The target is an FCD domain-containing protein from Actinomycetes.

Target sequence: MVGGASLVEAEHIAVELAGLIQAVDRYRQMYRGTGRHDDFSLRSDLLLRSGAGSSLRHRMSECQHSDMTTLPKVPRRGLAHEAADLIRQAIFSGDFPPGAPLREVQLAAALGISRGSVREGLALLEREGLIRGGWHRGTSVIEITARDVEEVYTLRSALDRLAAVTAQAKAGPAQWAELDALVEAMTAELGDAASAPRLLALDIAFHDRIYEAADNDRLNRAWQAVRSQVYLFQTRRVAFGYEHYRERVVDEHRELVALLRGGDREALAHCAEEHVHTARRSLLAHLPPDSSGQKSSTT

Starting minibinder: GEDEDDEEENEKAKKEAEKSKKAIEALIDAGDFAKARRELFLAFIRFKNATEKQKEFYIKAFDEIEDYLKEKLAKL

Every structure and every effect on binding described here is a computer prediction, not a measurement.

The first variant combines L42->F, F44->W and E66->K. In the starting binder, L42 rests on target Q89 and A90, F44 lies against target Y27, M30 and A110, and E66 forms a salt bridge with target R28. Together, the mutations are predicted to improve binding, and this becomes the baseline. Both larger rings keep the old contacts, with F42 also reaching target S93 and D95, and W44 reaching target Q106. K66 changes partners, pairing with target D25 and touching I21. Binder F41 also gains target I87, F96 and L107. Fuller packing probably helps, though no single mutation can be credited.

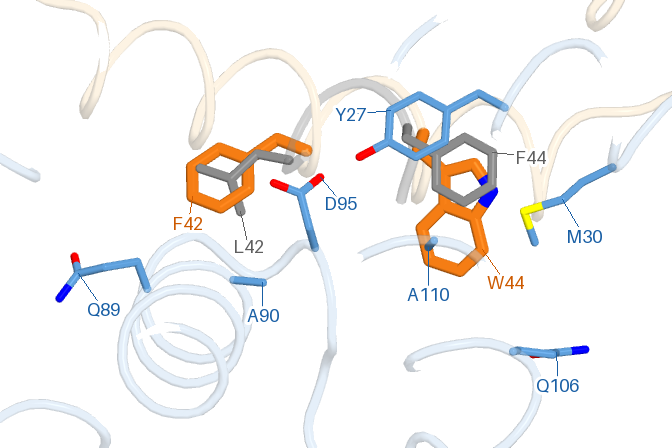
L42->F and F44->W, with old side chains in gray, new ones in orange and target residues, including Y27, M30, Q89 and A90, in blue. Throughout, dashed lines are the polar contacts of just the one model drawn; the text follows the consensus of the predictions, so the two can differ.

L40->W enlarges a leucine on the binder's second helix that sits against target V24 and Y27. The change is computed to be strongly unfavorable. Tryptophan adds contact with target A23 and a hydrogen bond to the backbone of target A110, but binder W44 loses target M30 and binder I28 loses target L20. The bulky ring seems to disturb the surrounding fit.

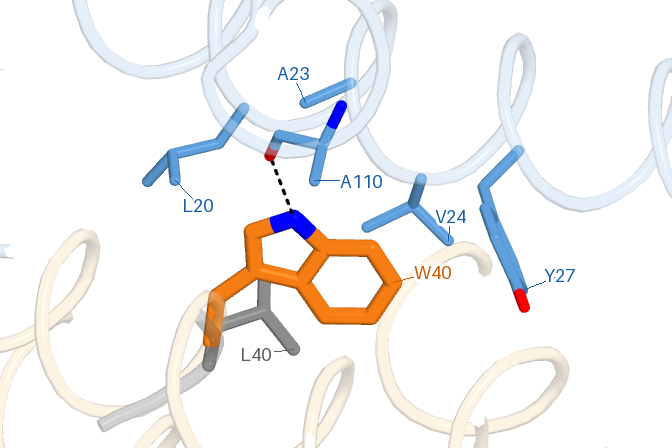
L40->W beside target L20, A23, V24, Y27 and A110.

Next come F47->D, L73->V and L76->F. Binder F47 leans on target Y31, while L73 and L76, at the C-terminal end, cover target I13, A14 and L17 between them. This set is predicted to impair binding severely. D47 hardly reaches the tyrosine, V73 keeps L17 but loses A14, and F76 settles on target A10, I13 and L17. Trading a hydrophobic contact for a charged group is a plausible cost, as is shortening residue 73, but their effects cannot be separated.

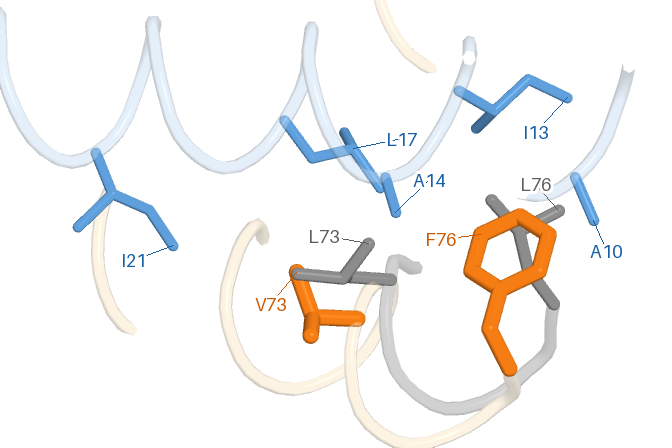
L76->F and L73->V with target A10, I13, A14, L17 and I21.

F47->M changes only the binder phenylalanine that touches target Y31. Binding is predicted to improve, so M47 joins the baseline. Methionine keeps the tyrosine contact, and neighboring binder K48 now lies against target Q106. A flexible, nonpolar chain may adapt to this spot better than a rigid ring while preserving the packing that aspartate gave up.

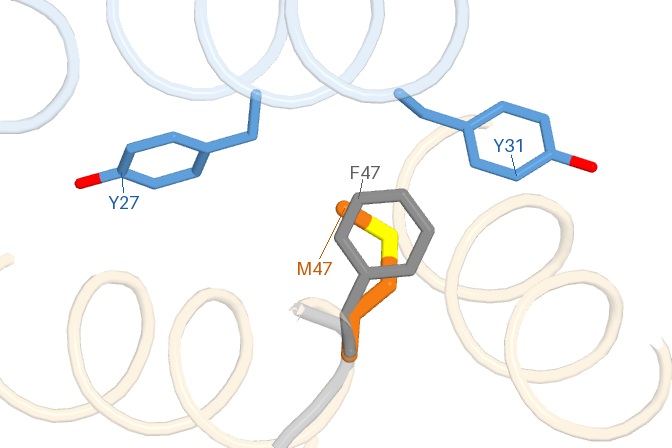
F47->M next to target Y27 and Y31.

W44->Y replaces the binder tryptophan that spans target Y27, M30, Q106 and A110. The computed effect is highly unfavorable. Tyrosine no longer reaches Q106, and the binder shifts on the target, separating binder F41 from target F96 and binder R37 from target L20. The original phenylalanine did not pack against Q106 either, which suggests that the site suits the breadth of tryptophan's double ring.

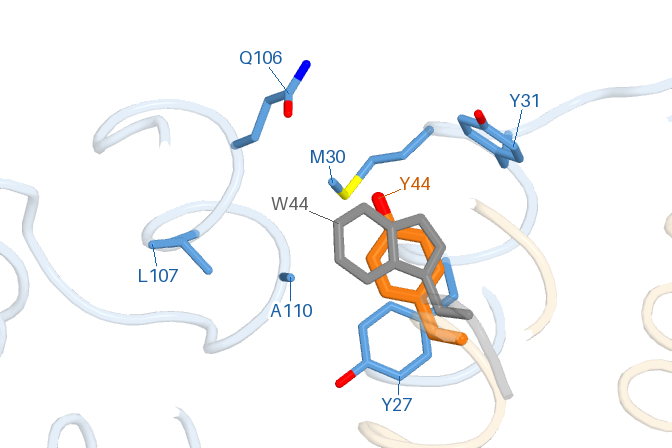
W44->Y among target Y27, M30, Y31, Q106, L107 and A110.

Another variant brings together L40->I, E52->I and I59->T. Binder L40 contacts target V24 and Y27, E52 only grazes target Y31, and I59 rests on target R28 and Y31. The trio is predicted to impair binding sharply. The binder cannot be placed reliably, so there are no new contacts to interpret. Isoleucine and threonine branch close to the backbone and suit helices less well than leucine does, which might contribute, but the cause remains open.

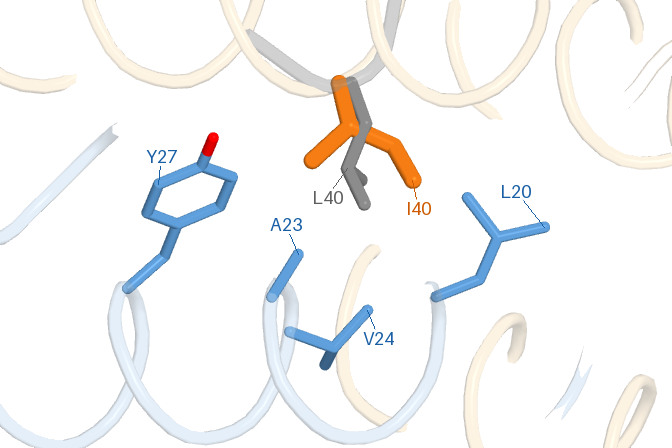
L40->I, with the variant laid onto the earlier design's pose, near target L20, A23, V24 and Y27.

A36->L lengthens a binder alanine that just brushes target L20. This is computed to be very unfavorable. The leucine does pack against L20, and binder F33 joins it there, while binder R46 loses its packing on target D95. These contacts do not readily explain so large a penalty, though there may be too little room for a bigger side chain.

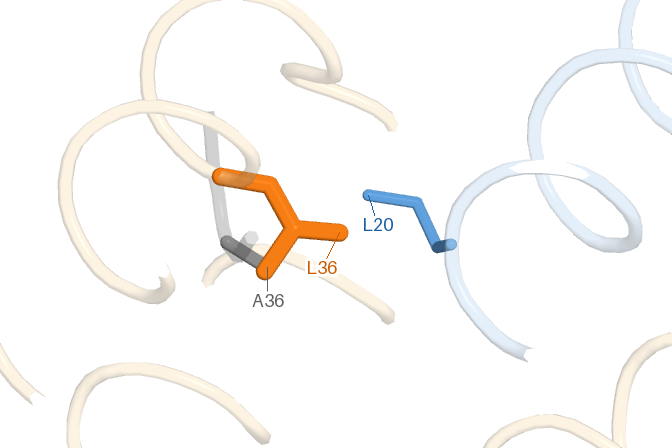
A36->L facing target L20.

With E52->M, a binder glutamate at the fringe of target Y31 becomes nonpolar. Predicted binding is essentially unchanged, and the baseline keeps E52. Methionine makes just as little contact, so the position is probably too peripheral for the swap to matter.

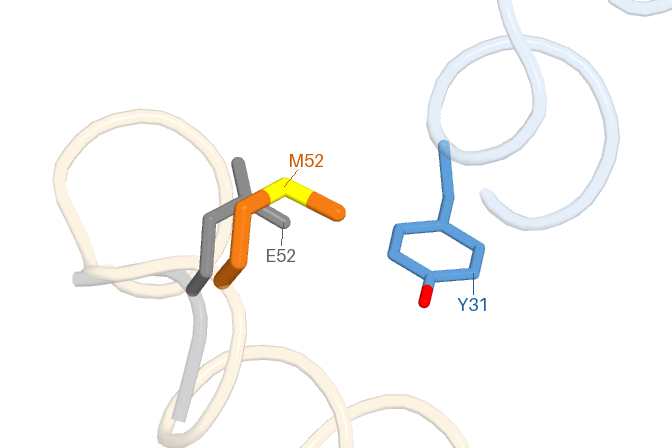
E52->M near target Y31.

The mutations E9->A, I45->V and K66->G arrive together. Binder E9 has no stable target partner, I45 sits on the target loop at D95 and F96, and K66 touches target I21 and forms a salt bridge with D25. The combination is predicted to impair binding greatly. In a shifted pose, V45 meets target L111 instead of the loop, G66 scarcely touches target V24, and A9 still has no partner. Glycine removes the salt bridge and tends to destabilize helices, so it may compound the loss of the loop contact.

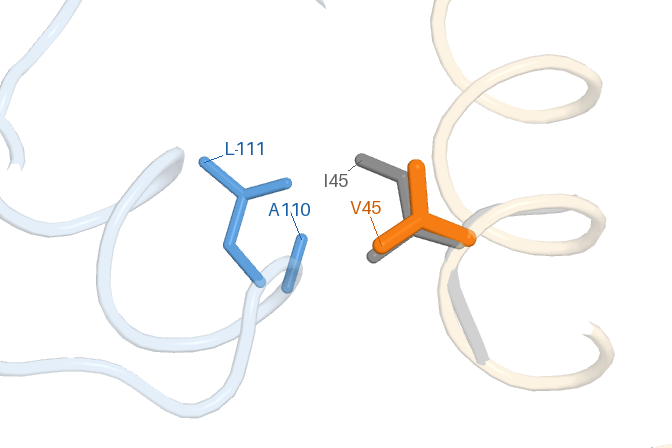
I45->V, with the old binder laid onto the new pose, beside target A110 and L111.

E56->K and K70->E reverse two charges on the binder's third helix, where E56 lightly touches target Y31 and K70 lightly touches target I21. The pair is computed to be favorable, and both mutations enter the baseline. Neither new residue engages the target any more closely. Nearby, binder F62 gains packing on target R28 as binder I59 and D63 lose theirs, and binder K66 comes close to that same arginine despite their like charges. The contacts offer no clear explanation. One possibility is that E70, a helical turn from K66, steadies the binder itself.

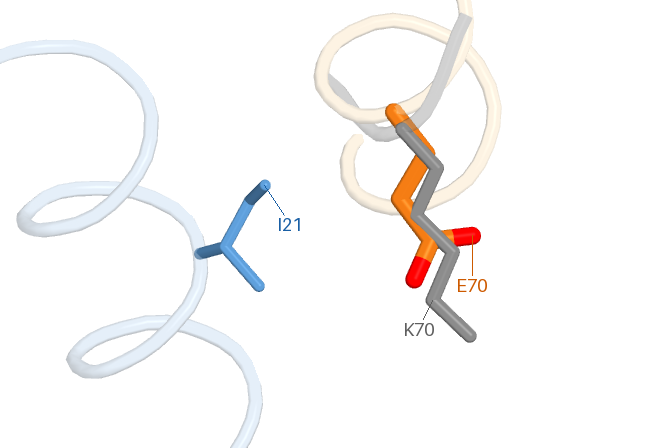
K70->E near target I21.

I45->V now appears alone, trimming a carbon from the binder residue that rests on target D95 and F96. It is predicted to impair binding. Valine still touches both residues, and binder N49 gains a hydrogen bond to the backbone of target D95. However, binder F41 loses target I87, R38 loses target Q89, and I28 loses target L20. Isoleucine's extra bulk probably keeps this helix better seated, and its removal may have contributed to the earlier triple mutant's result.

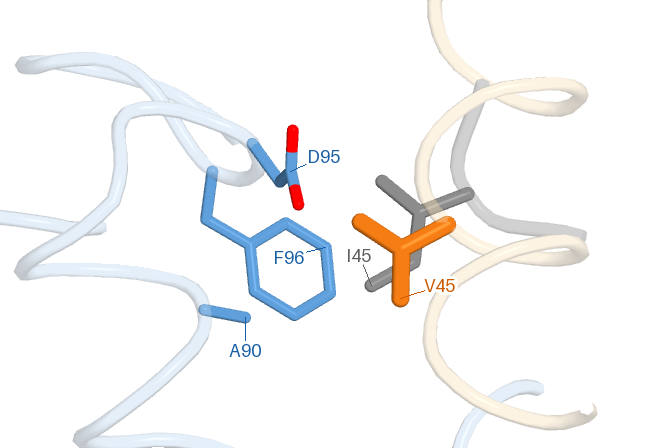
I45->V against target A90, D95 and F96.

D67->E extends an acidic binder residue that has no lasting contact with the target. The computed effect is neutral, and D67 stays. Glutamate finds no partner either, as one might expect when the charge is preserved away from the interface.

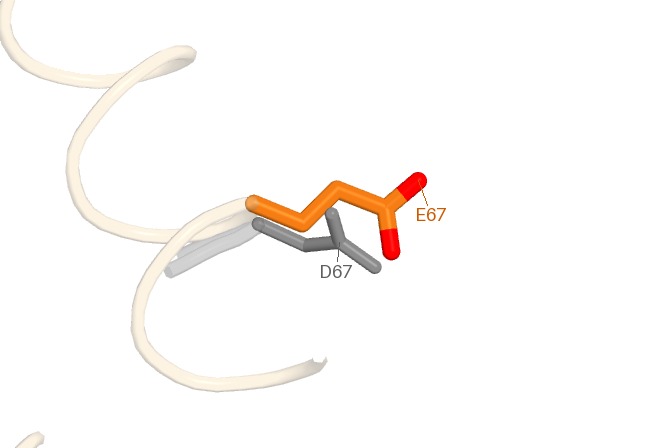
D67->E, with no target residue close enough to be drawn.

A further variant carries A34->S, I45->V and F62->L. Binder A34 makes no consistent target contact, I45 lies on target D95 and F96, and F62 covers target Y27 and R28. Binding is predicted to be heavily impaired. S34 remains unengaged, V45 keeps its loop contacts, and L62 holds Y27 but trades R28 for target V24. Binder F41 again loses target I87, and binder F42 loses target S93. The penalty exceeds that of I45->V alone, so the other mutations probably add to it, perhaps through loss of the ring at 62.

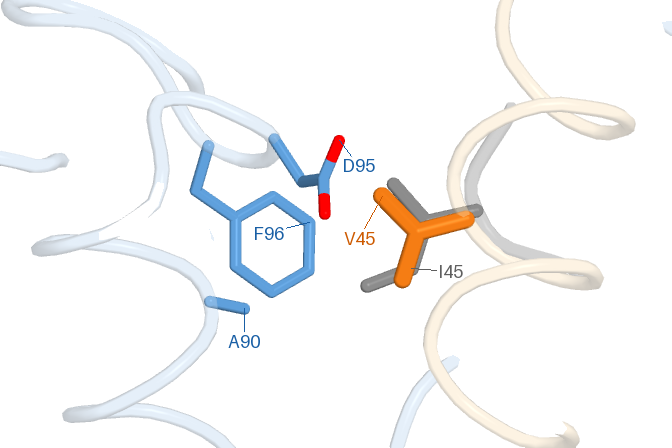
I45->V, in the triple mutant, with target A90, D95 and F96.

L76->I reshapes the binder's C-terminal residue, which touches target I13 and A14. The prediction shows no real difference, so the baseline retains leucine. Isoleucine keeps both contacts and adds target A10. The chain end apparently accepts either shape, and the added contact brings no evident benefit.

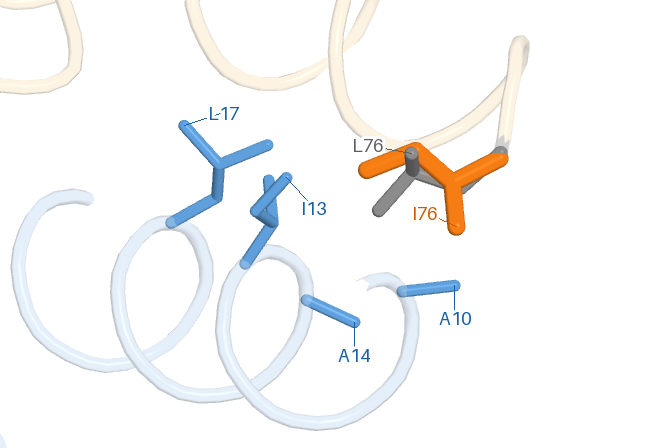
L76->I, with the old binder laid onto the new pose, near target A10, I13, A14 and L17.

A36->L, F62->Y and L73->F each enlarge a binder side chain. In the current baseline, A36 sits against target L20, F62 against target Y27 and R28, and L73 against target A14 and L17. Their joint effect is computed to be strongly unfavorable. The binder moves, none of the new residues holds a stable target contact, and binder R37 forms a salt bridge with target E82. Added bulk may prevent the earlier fit. Since A36->L was already costly alone, this says little about the other two mutations.

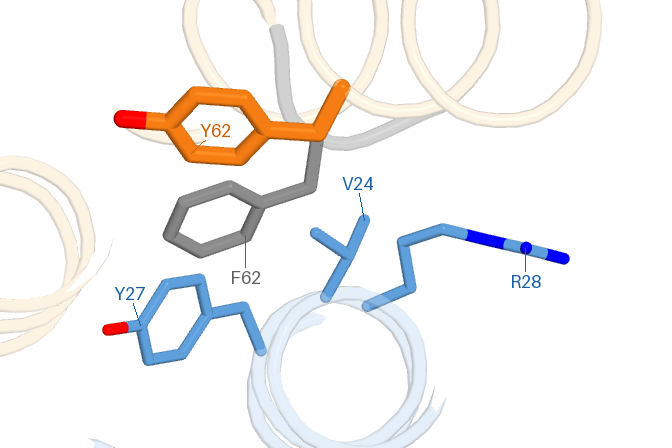
F62->Y near target V24, Y27 and R28.

The best design overall carries L42->F, F44->W, F47->M, E56->K, E66->K and K70->E. It is predicted to bind far better than the starting minibinder, with a confidently modelled interface.

Final minibinder: GEDEDDEEENEKAKKEAEKSKKAIEALIDAGDFAKARRELFFAWIRMKNATEKQKKFYIKAFDEIKDYLEEKLAKL

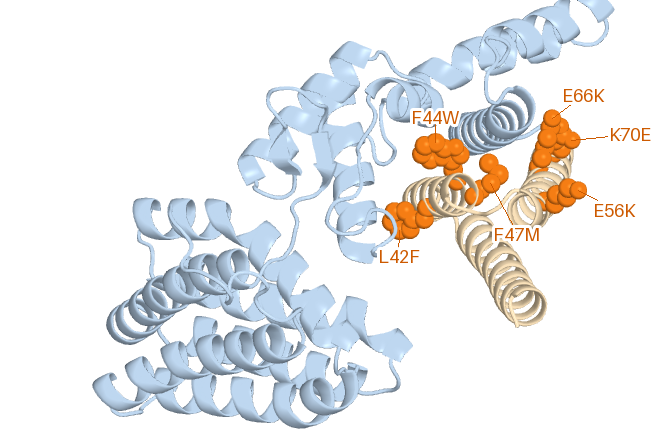
The whole final complex, with the target in pale blue, the binder in pale orange and side chains that differ from the start as orange spheres.

For this target, the predictions favor a closely fitted hydrophobic core along the binder's second helix. That means a small alanine at 36 against target L20, leucine at 40 against target A23, V24 and Y27, and tryptophan at 44 reaching from target Y27 and M30 to Q106 and A110. Isoleucine suits 45 on the target's D95 and F96 loop, and flexible methionine suits 47 beside target Y31. Binder F41, never mutated, sits among target L86, I87, F96, L107 and L111. Phenylalanine at 42 covers target Q89, A90 and S93, though its benefit was not isolated.

Around that core, the favored design places binder F62 on target Y27 and R28, and leucines 69, 73 and 76 along the target helix from I13 to I21. Salt bridges join binder R46 to target D95, binder D63 to target R28, and binder K66 to target D25. Binder positions 52, 67 and 76 tolerate the swaps tried singly.

The predictions argue against extra bulk at binder 36 or 40, tyrosine at 44 and valine at 45. Aspartate at 47 and glycine at 66 are also suspect, though both appeared only alongside other mutations. A new contact is worth having only if the neighboring side chains keep their fit.